Side-chain swaps in a minibinder for a fern cysteine proteinase inhibitor

The target is a cysteine proteinase inhibitor from Adiantum capillus-veneris.

Target sequence: MDFGAARPWCLVLLIGMALFMQTMAQTGVKEKISNAQNSAQLQDLASFAVKQYNSKQGFQLQFVRLVSAEQQVVSGLMYYLVIEASSKGKSNYYEAKVLVQAWRNIKSLESFKQMKKSGSTDVETNV

Starting minibinder: MEAVIKVLKLMYETSDLKKIEDFIIKEMQKIEKNIDLNDEETRREFTILLPLLAAVMIQIIAQN

In silico complex, binder last:
Amino acid sequence: MDFGAARPWCLVLLIGMALFMQTMAQTGVKEKISNAQNSAQLQDLASFAVKQYNSKQGFQLQFVRLVSAEQQVVSGLMYYLVIEASSKGKSNYYEAKVLVQAWRNIKSLESFKQMKKSGSTDVETNV
Amino acid sequence: MEAVIKVLKLMYETSDLKKIEDFIIKEMQKIEKNIDLNDEETRREFTILLPLLAAVMIQIIAQN
Repeated sequence: MDFGAARPWCLVLLIGMALFMQTMAQTGVKEKISNAQNSAQLQDLASFAVKQYNSKQGFQLQFVRLVSAEQQVVSGLMYYLVIEASSKGKSNYYEAKVLVQAWRNIKSLESFKQMKKSGSTDVETNV
Repeated sequence: MEAVIKVLKLMYETSDLKKIEDFIIKEMQKIEKNIDLNDEETRREFTILLPLLAAVMIQIIAQN
């Protein structure tokens, strides 16, 4: 039996991946994104997250680079970004959650916080 | 299921992941416009297309 110009390996891989991602969407599993730091699309999301944080909180962080990213299927695509950004000449790492709904042309900063490298020895006052 | 079948046919015909990504987004835009029609099949198509889009996007990024 002769199948013409079919490309079954690409189709099988994409269908298999889609079925796997559909299962992971039901469990809410985060997926690491290989080569995330070189993606212009993810760098734009990271820059957006920094700009939105600055605008909402009155900070002046300067985006330095995207360190890593994870994707999660929810009611859209949630991106978990690890970002290097500088303030007052010092670089720190930040975790950002950005919800993307490309079919609505929506990007929404859901969370942005500084990563702690080690715990403080002093008790900090929460406001 | 018409949108899902169209996407699968495109994936069979091409390996251009960006073209596939753009097509999935377009089909989801069409579904979004009609979601208030109480069409259960349209809502099921949306829940199938979203994980597919996520998989295609991850593949595009991994190839860079």

All structures and binding outcomes here are computer predictions, not laboratory measurements.

With glutamate in place of the binder's Tyr12, the predicted interface becomes much weaker. The tyrosine, in the first helix, rests against target Leu11, whereas the variant has no reliable docking position. A charged side chain is probably a poor substitute for a ring in these nonpolar surroundings. The starting sequence remains the working design.

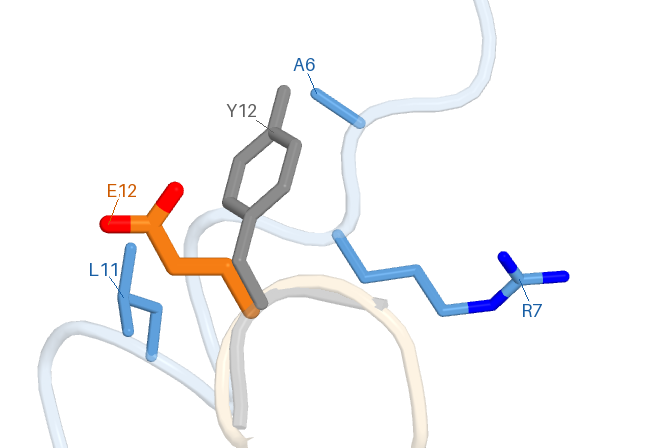
Glutamate in place of Tyr12, overlaid on the earlier pose near target Ala6, Arg7 and Leu11, with the old side chain gray, the new one orange and target residues blue. In every panel, a dashed line is a polar contact in that particular model; the text counts only contacts that most of the models share.

The likely effect of methionine in place of Ala55, in the binder's third helix, is that binding stays about the same. Alanine lies against target Met17 and Ala18, while methionine meets Thr23 as the binder shifts. Contacts form with target Phe20 and Thr23 and lapse with Leu14 and Gln22, apparently an even trade. Alanine stays.

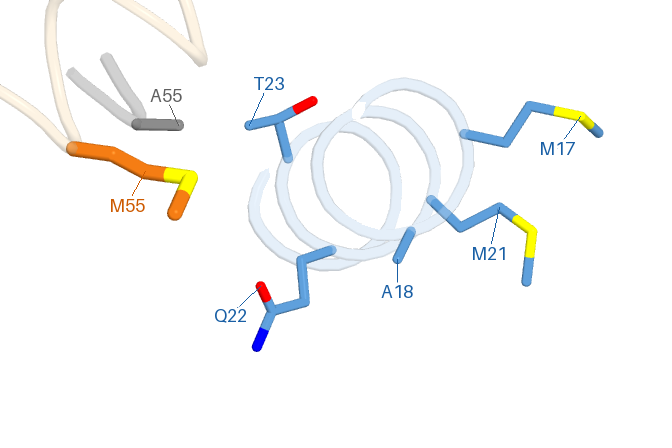
Methionine in place of Ala55, with target Met17, Ala18, Met21 and Thr23.

For methionine in place of the binder's Gln59, computed target engagement is comparable to that of the working design. This third-helix position moves from target Met17 to Leu13 and Leu14. Methionine suits leucine neighbors, but exchanging one nonpolar patch for another seems to add nothing, and the swap is dropped.

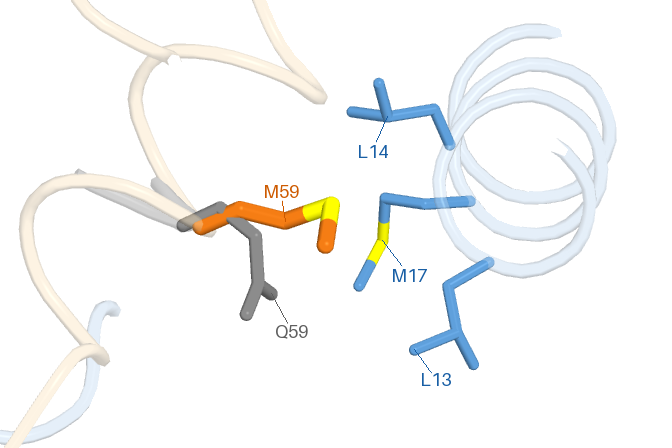
Methionine in place of Gln59, with target Leu13, Leu14 and Met17.

What phenylalanine in place of the binder's Ile25 does to predicted binding is reduce it sharply. Isoleucine, in the second helix, fits against Ala102 in a target loop. The variant yields no trustworthy complex, perhaps because a rigid ring is too bulky here. Isoleucine is retained.

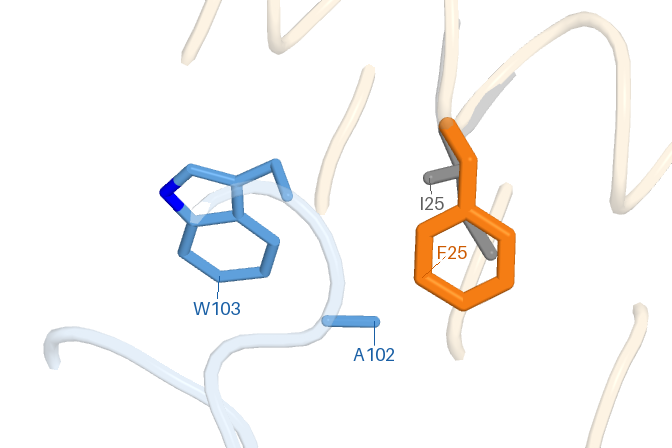
Phenylalanine in place of Ile25, overlaid on the earlier pose beside target Ala102 and Trp103.

Applied to the binder's third helix, arginine in place of Ile58 is predicted to be highly beneficial. Isoleucine touches target Met21, Glu31 and Gln71. Arginine lies along Glu31, Ile33 and Gln71 and hydrogen bonds to Gln71, so a long chain with a polar tip appears to suit this mixed surface. The binder also shifts, bringing its Ala54 onto target Leu77 and giving up contacts with Leu14, Ala18 and Gln22. This variant becomes the working design.

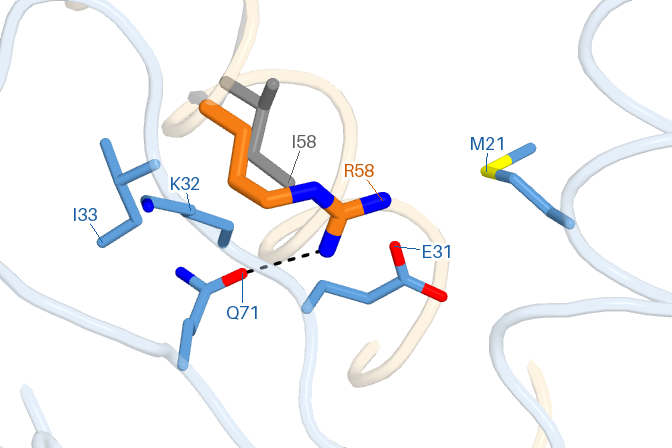
Arginine in place of Ile58, with target Met21, Glu31, Ile33 and Gln71.

With isoleucine in place of the binder's Phe46, the modelled interface is neither stronger nor weaker. The third-helix ring leans on target Trp103, while isoleucine finds no lasting partner. Other binder residues also touch that tryptophan, which may make the ring dispensable. The swap is not adopted.

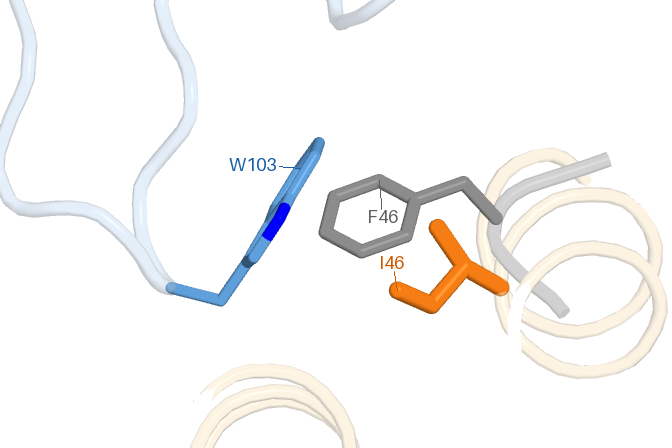
Isoleucine in place of Phe46, with target Trp103.

The likely effect of asparagine in place of the binder's Arg58 is that binding gets much weaker. Asparagine only grazes target Glu31, Ile33 and Gln71, and the hydrogen bond to Gln71 disappears, as does a backbone hydrogen bond between binder Ile61 and target Asn35. Polarity without reach seems insufficient, and arginine stays.

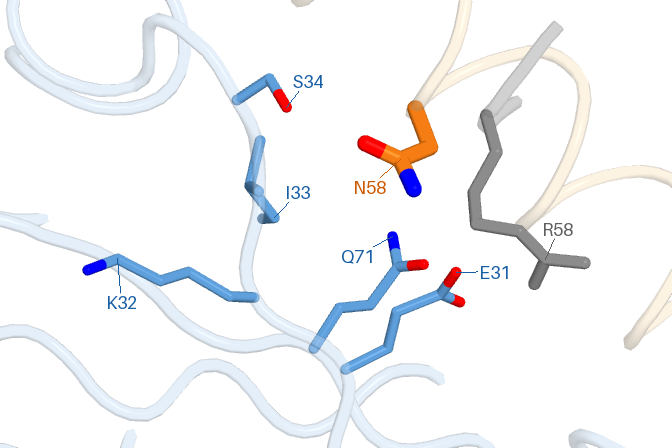
Asparagine in place of Arg58, with target Glu31, Ile33 and Gln71.

Phenylalanine in place of the binder's Tyr12 leaves computed target engagement about level. In the working design, tyrosine merely brushes target Cys10, Leu11 and Leu14, and phenylalanine makes no consistent contact. Taken with the glutamate variant, this suggests that the hydroxyl is expendable and that a ring, or the absence of charge, matters, possibly to the binder's own fold. Tyrosine remains.

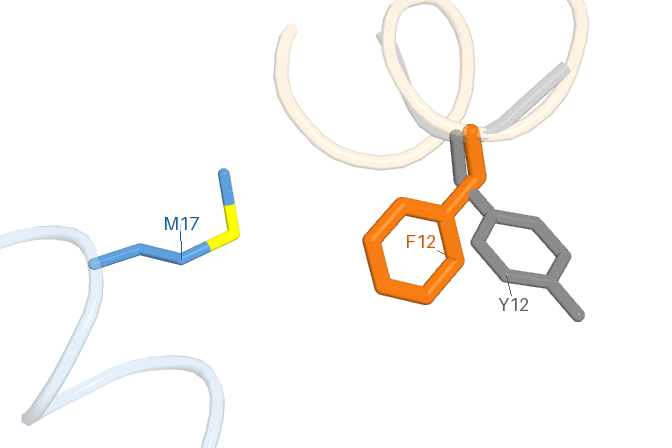
Phenylalanine in place of Tyr12, with the old binder overlaid on the new pose near target Met17.

What isoleucine in place of the binder's Leu52 does to predicted binding is essentially nothing. Leucine, in the third helix, now rests on target Met21. Isoleucine has no stable contact, the binder shifts, and its Ile61 loses the backbone bond to target Asn35. Neither interaction appears essential, and the working design is unchanged.

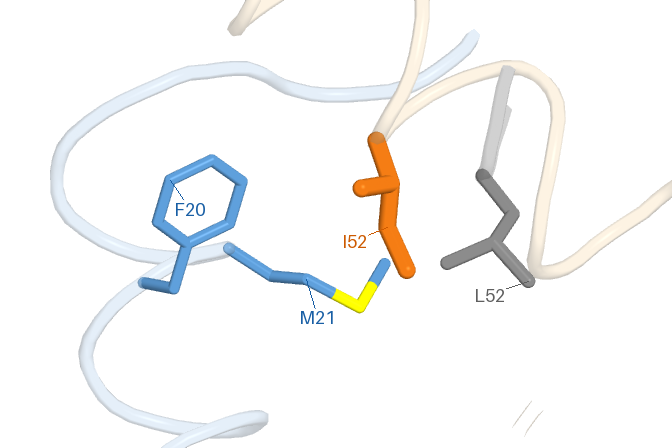
Isoleucine in place of Leu52, with target Phe20 and Met21.

Applied to the binder's second helix, phenylalanine in place of Met28 is predicted to be very detrimental. Methionine nestles against target Trp103, but the variant cannot be placed with confidence. Although aromatic rings often pair well, this spot may need a slimmer chain that can bend around the tryptophan. Methionine is kept.

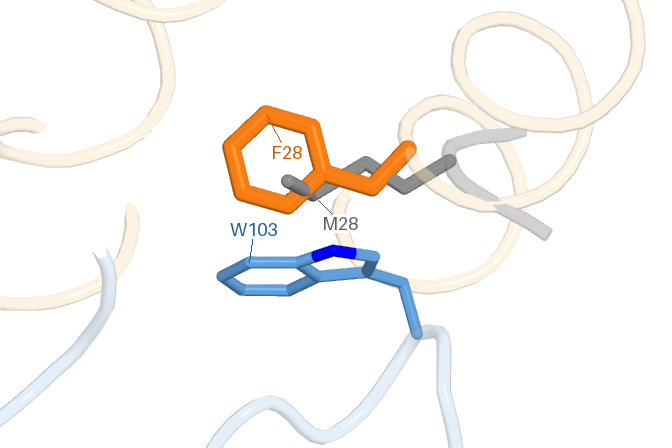
Phenylalanine in place of Met28, with target Trp103.

With glutamate in place of the binder's Leu52, the predicted interface becomes far weaker. Where leucine meets target Met21, the variant gives no dependable arrangement to inspect. Since isoleucine is tolerated without that contact, the likelier problem is a charge in a nonpolar setting. Leucine stays.

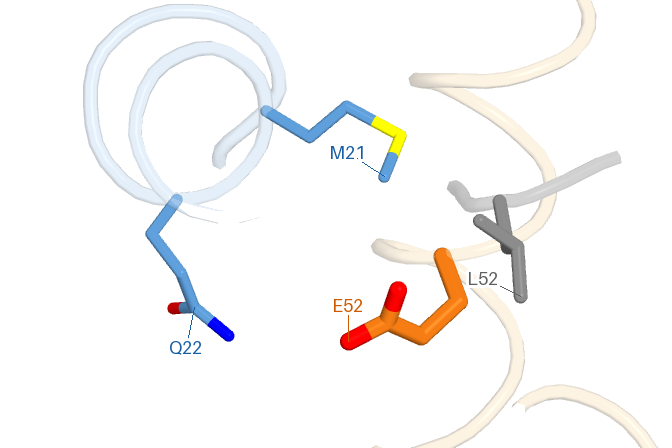
Glutamate in place of Leu52, overlaid on the earlier pose near target Met21 and Gln22.

The likely effect of alanine in place of the binder's Leu50 is that binding weakens greatly. From the third helix, leucine fills the space among target Val73, Gly76, Leu77 and Trp103, whereas alanine only skims Val73 and Leu77. The binder shifts, losing the backbone bond to target Asn35 and picking up Leu13, Met17 and Met21. These new contacts apparently cannot replace a filled hydrophobic pocket, and the swap is discarded.

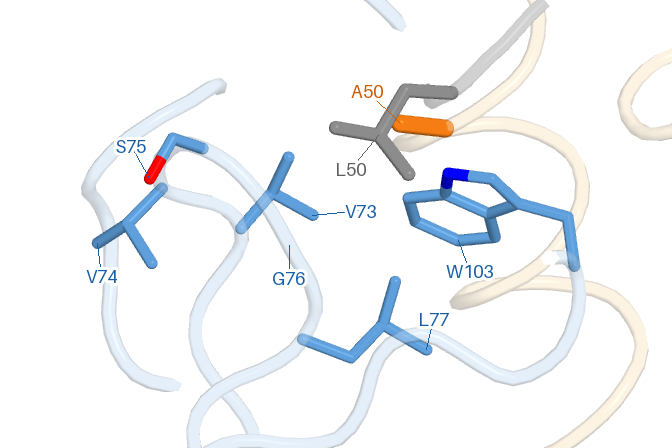
Alanine in place of Leu50, with target Val73, Gly76, Leu77 and Trp103.

With threonine in place of the binder's Met57, computed target engagement improves. Methionine, in the third helix, presses on target Leu77, while threonine lightly touches Gln41, Gln71 and Tyr79. Binder Ile25 gains contact with target Trp103, and the backbone bond to Asn35 is lost. The contacts do not clearly explain the gain, though a smaller residue may let the binder seat better. The swap joins Arg58 in the working design.

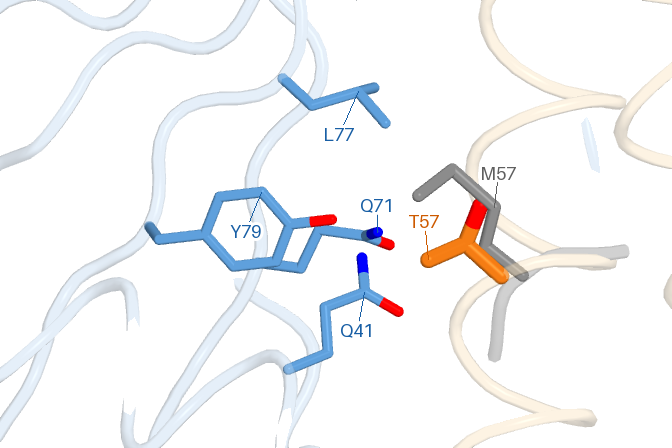
Threonine in place of Met57, with target Gln41, Gln71, Leu77 and Tyr79.

What serine in place of the binder's Thr47 does to predicted binding is next to nothing. This third-helix threonine scarcely reaches target Met24, and serine holds no regular contact, so the missing methyl group probably contributes little. Threonine remains.

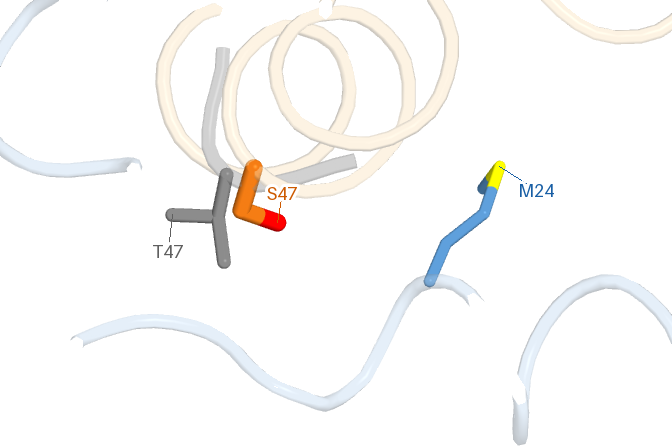
Serine in place of Thr47, with target Met24.

Applied near the end of the binder's third helix, leucine in place of Ile61 is predicted to be neutral. Both side chains touch target Ile33 and Leu42, and leucine adds Gln41 and Tyr79. Binder Ala62 gains target Ser34, but binder Asn64 loses its backbone hydrogen bond to Asn35. The changes may cancel, and isoleucine stays.

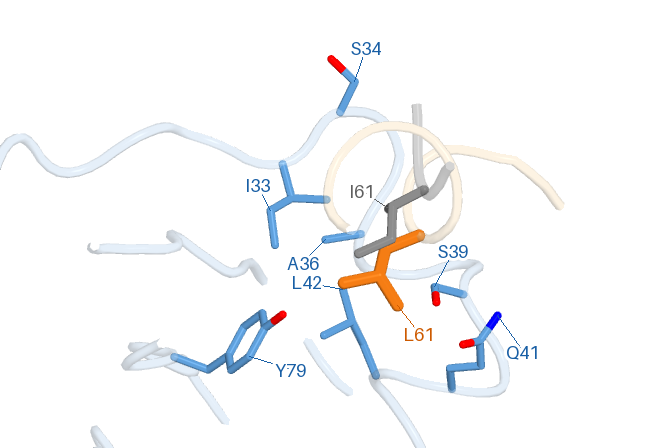
Leucine in place of Ile61, with target Ile33, Gln41, Leu42 and Tyr79.

With lysine in place of the binder's Arg58, the modelled interface becomes weaker. Lysine forms a salt bridge with target Glu31 and still touches Ile33, but lets go of Gln71. Positive charge alone therefore seems less useful than arginine's broad, hydrogen-bonding tip. The working design keeps arginine.

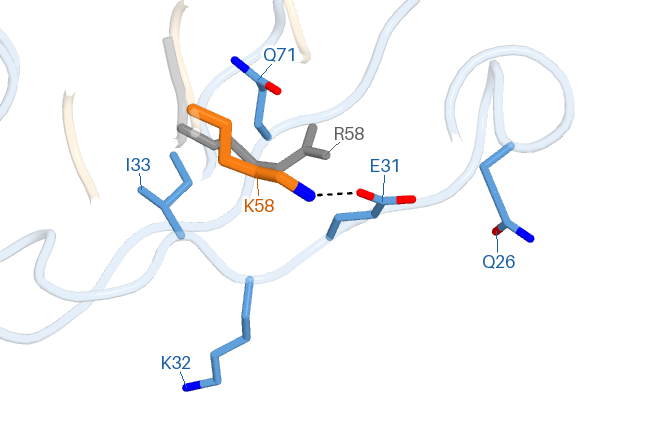
Lysine in place of Arg58, with target Glu31, Ile33 and Gln71.

The likely effect of histidine in place of the binder's Pro51 is that binding gets stronger. Proline touches target Thr23, while histidine settles on Val73, which binder Leu50 also contacts. The binder shifts, and its Asn64 hydrogen bonds to the backbone of target Asn38. Replacing proline may also relax the third helix, although these effects cannot be separated. The swap is carried forward.

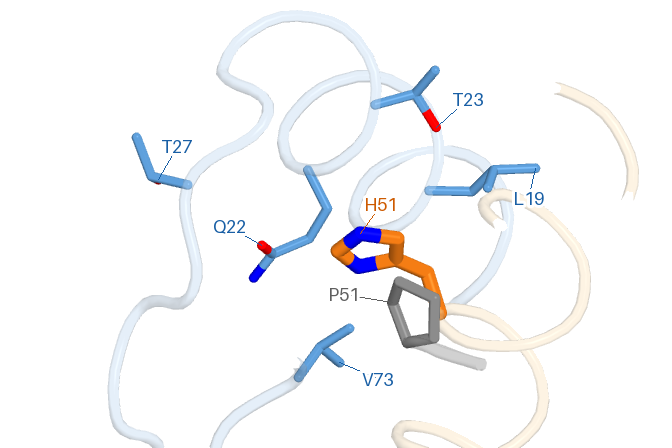
Histidine in place of Pro51, with target Thr23 and Val73.

The best design overall carries His51, Thr57 and Arg58. It has a confidently modelled interface and is predicted to bind far better than the starting sequence.

Final minibinder: MEAVIKVLKLMYETSDLKKIEDFIIKEMQKIEKNIDLNDEETRREFTILLHLLAAVTRQIIAQN

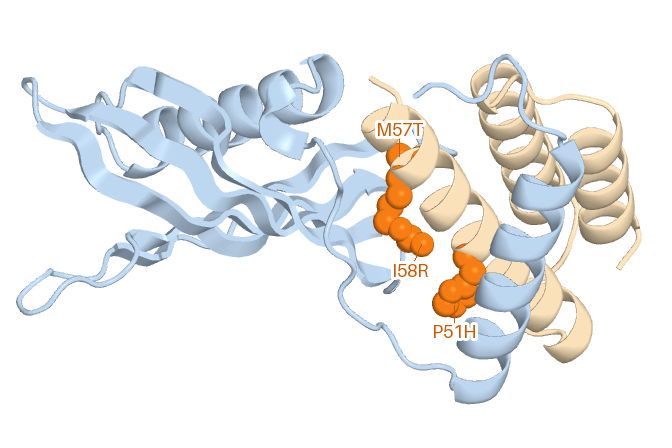
The final complex, with the target pale blue, the binder pale orange and side chains that differ from the start as orange spheres.

The predictions favor a binder that covers the hydrophobic patch around target Val73, Leu77 and Trp103. Binder position 50 needs a substantial nonpolar side chain such as leucine, with histidine preferred to proline beside it at 51. Isoleucine at 25 and flexible methionine at 28 suit the loop bearing target Ala102 and Trp103. Binder Leu53 and the salt bridge from binder Glu32 to target Arg104 also belong to this interface, though neither is tested by a swap.

Farther along the third helix, the predictions favor arginine at binder position 58, spanning target Glu31 and Ile33 and hydrogen bonding to Gln71. They prefer threonine to methionine at 57 and accept either isoleucine or leucine at 61, against target Ile33 and Leu42. The substitutions to avoid in the binder are glutamate at 12 or 52, phenylalanine at 25 or 28, alanine at 50, and asparagine or, less severely, lysine at 58.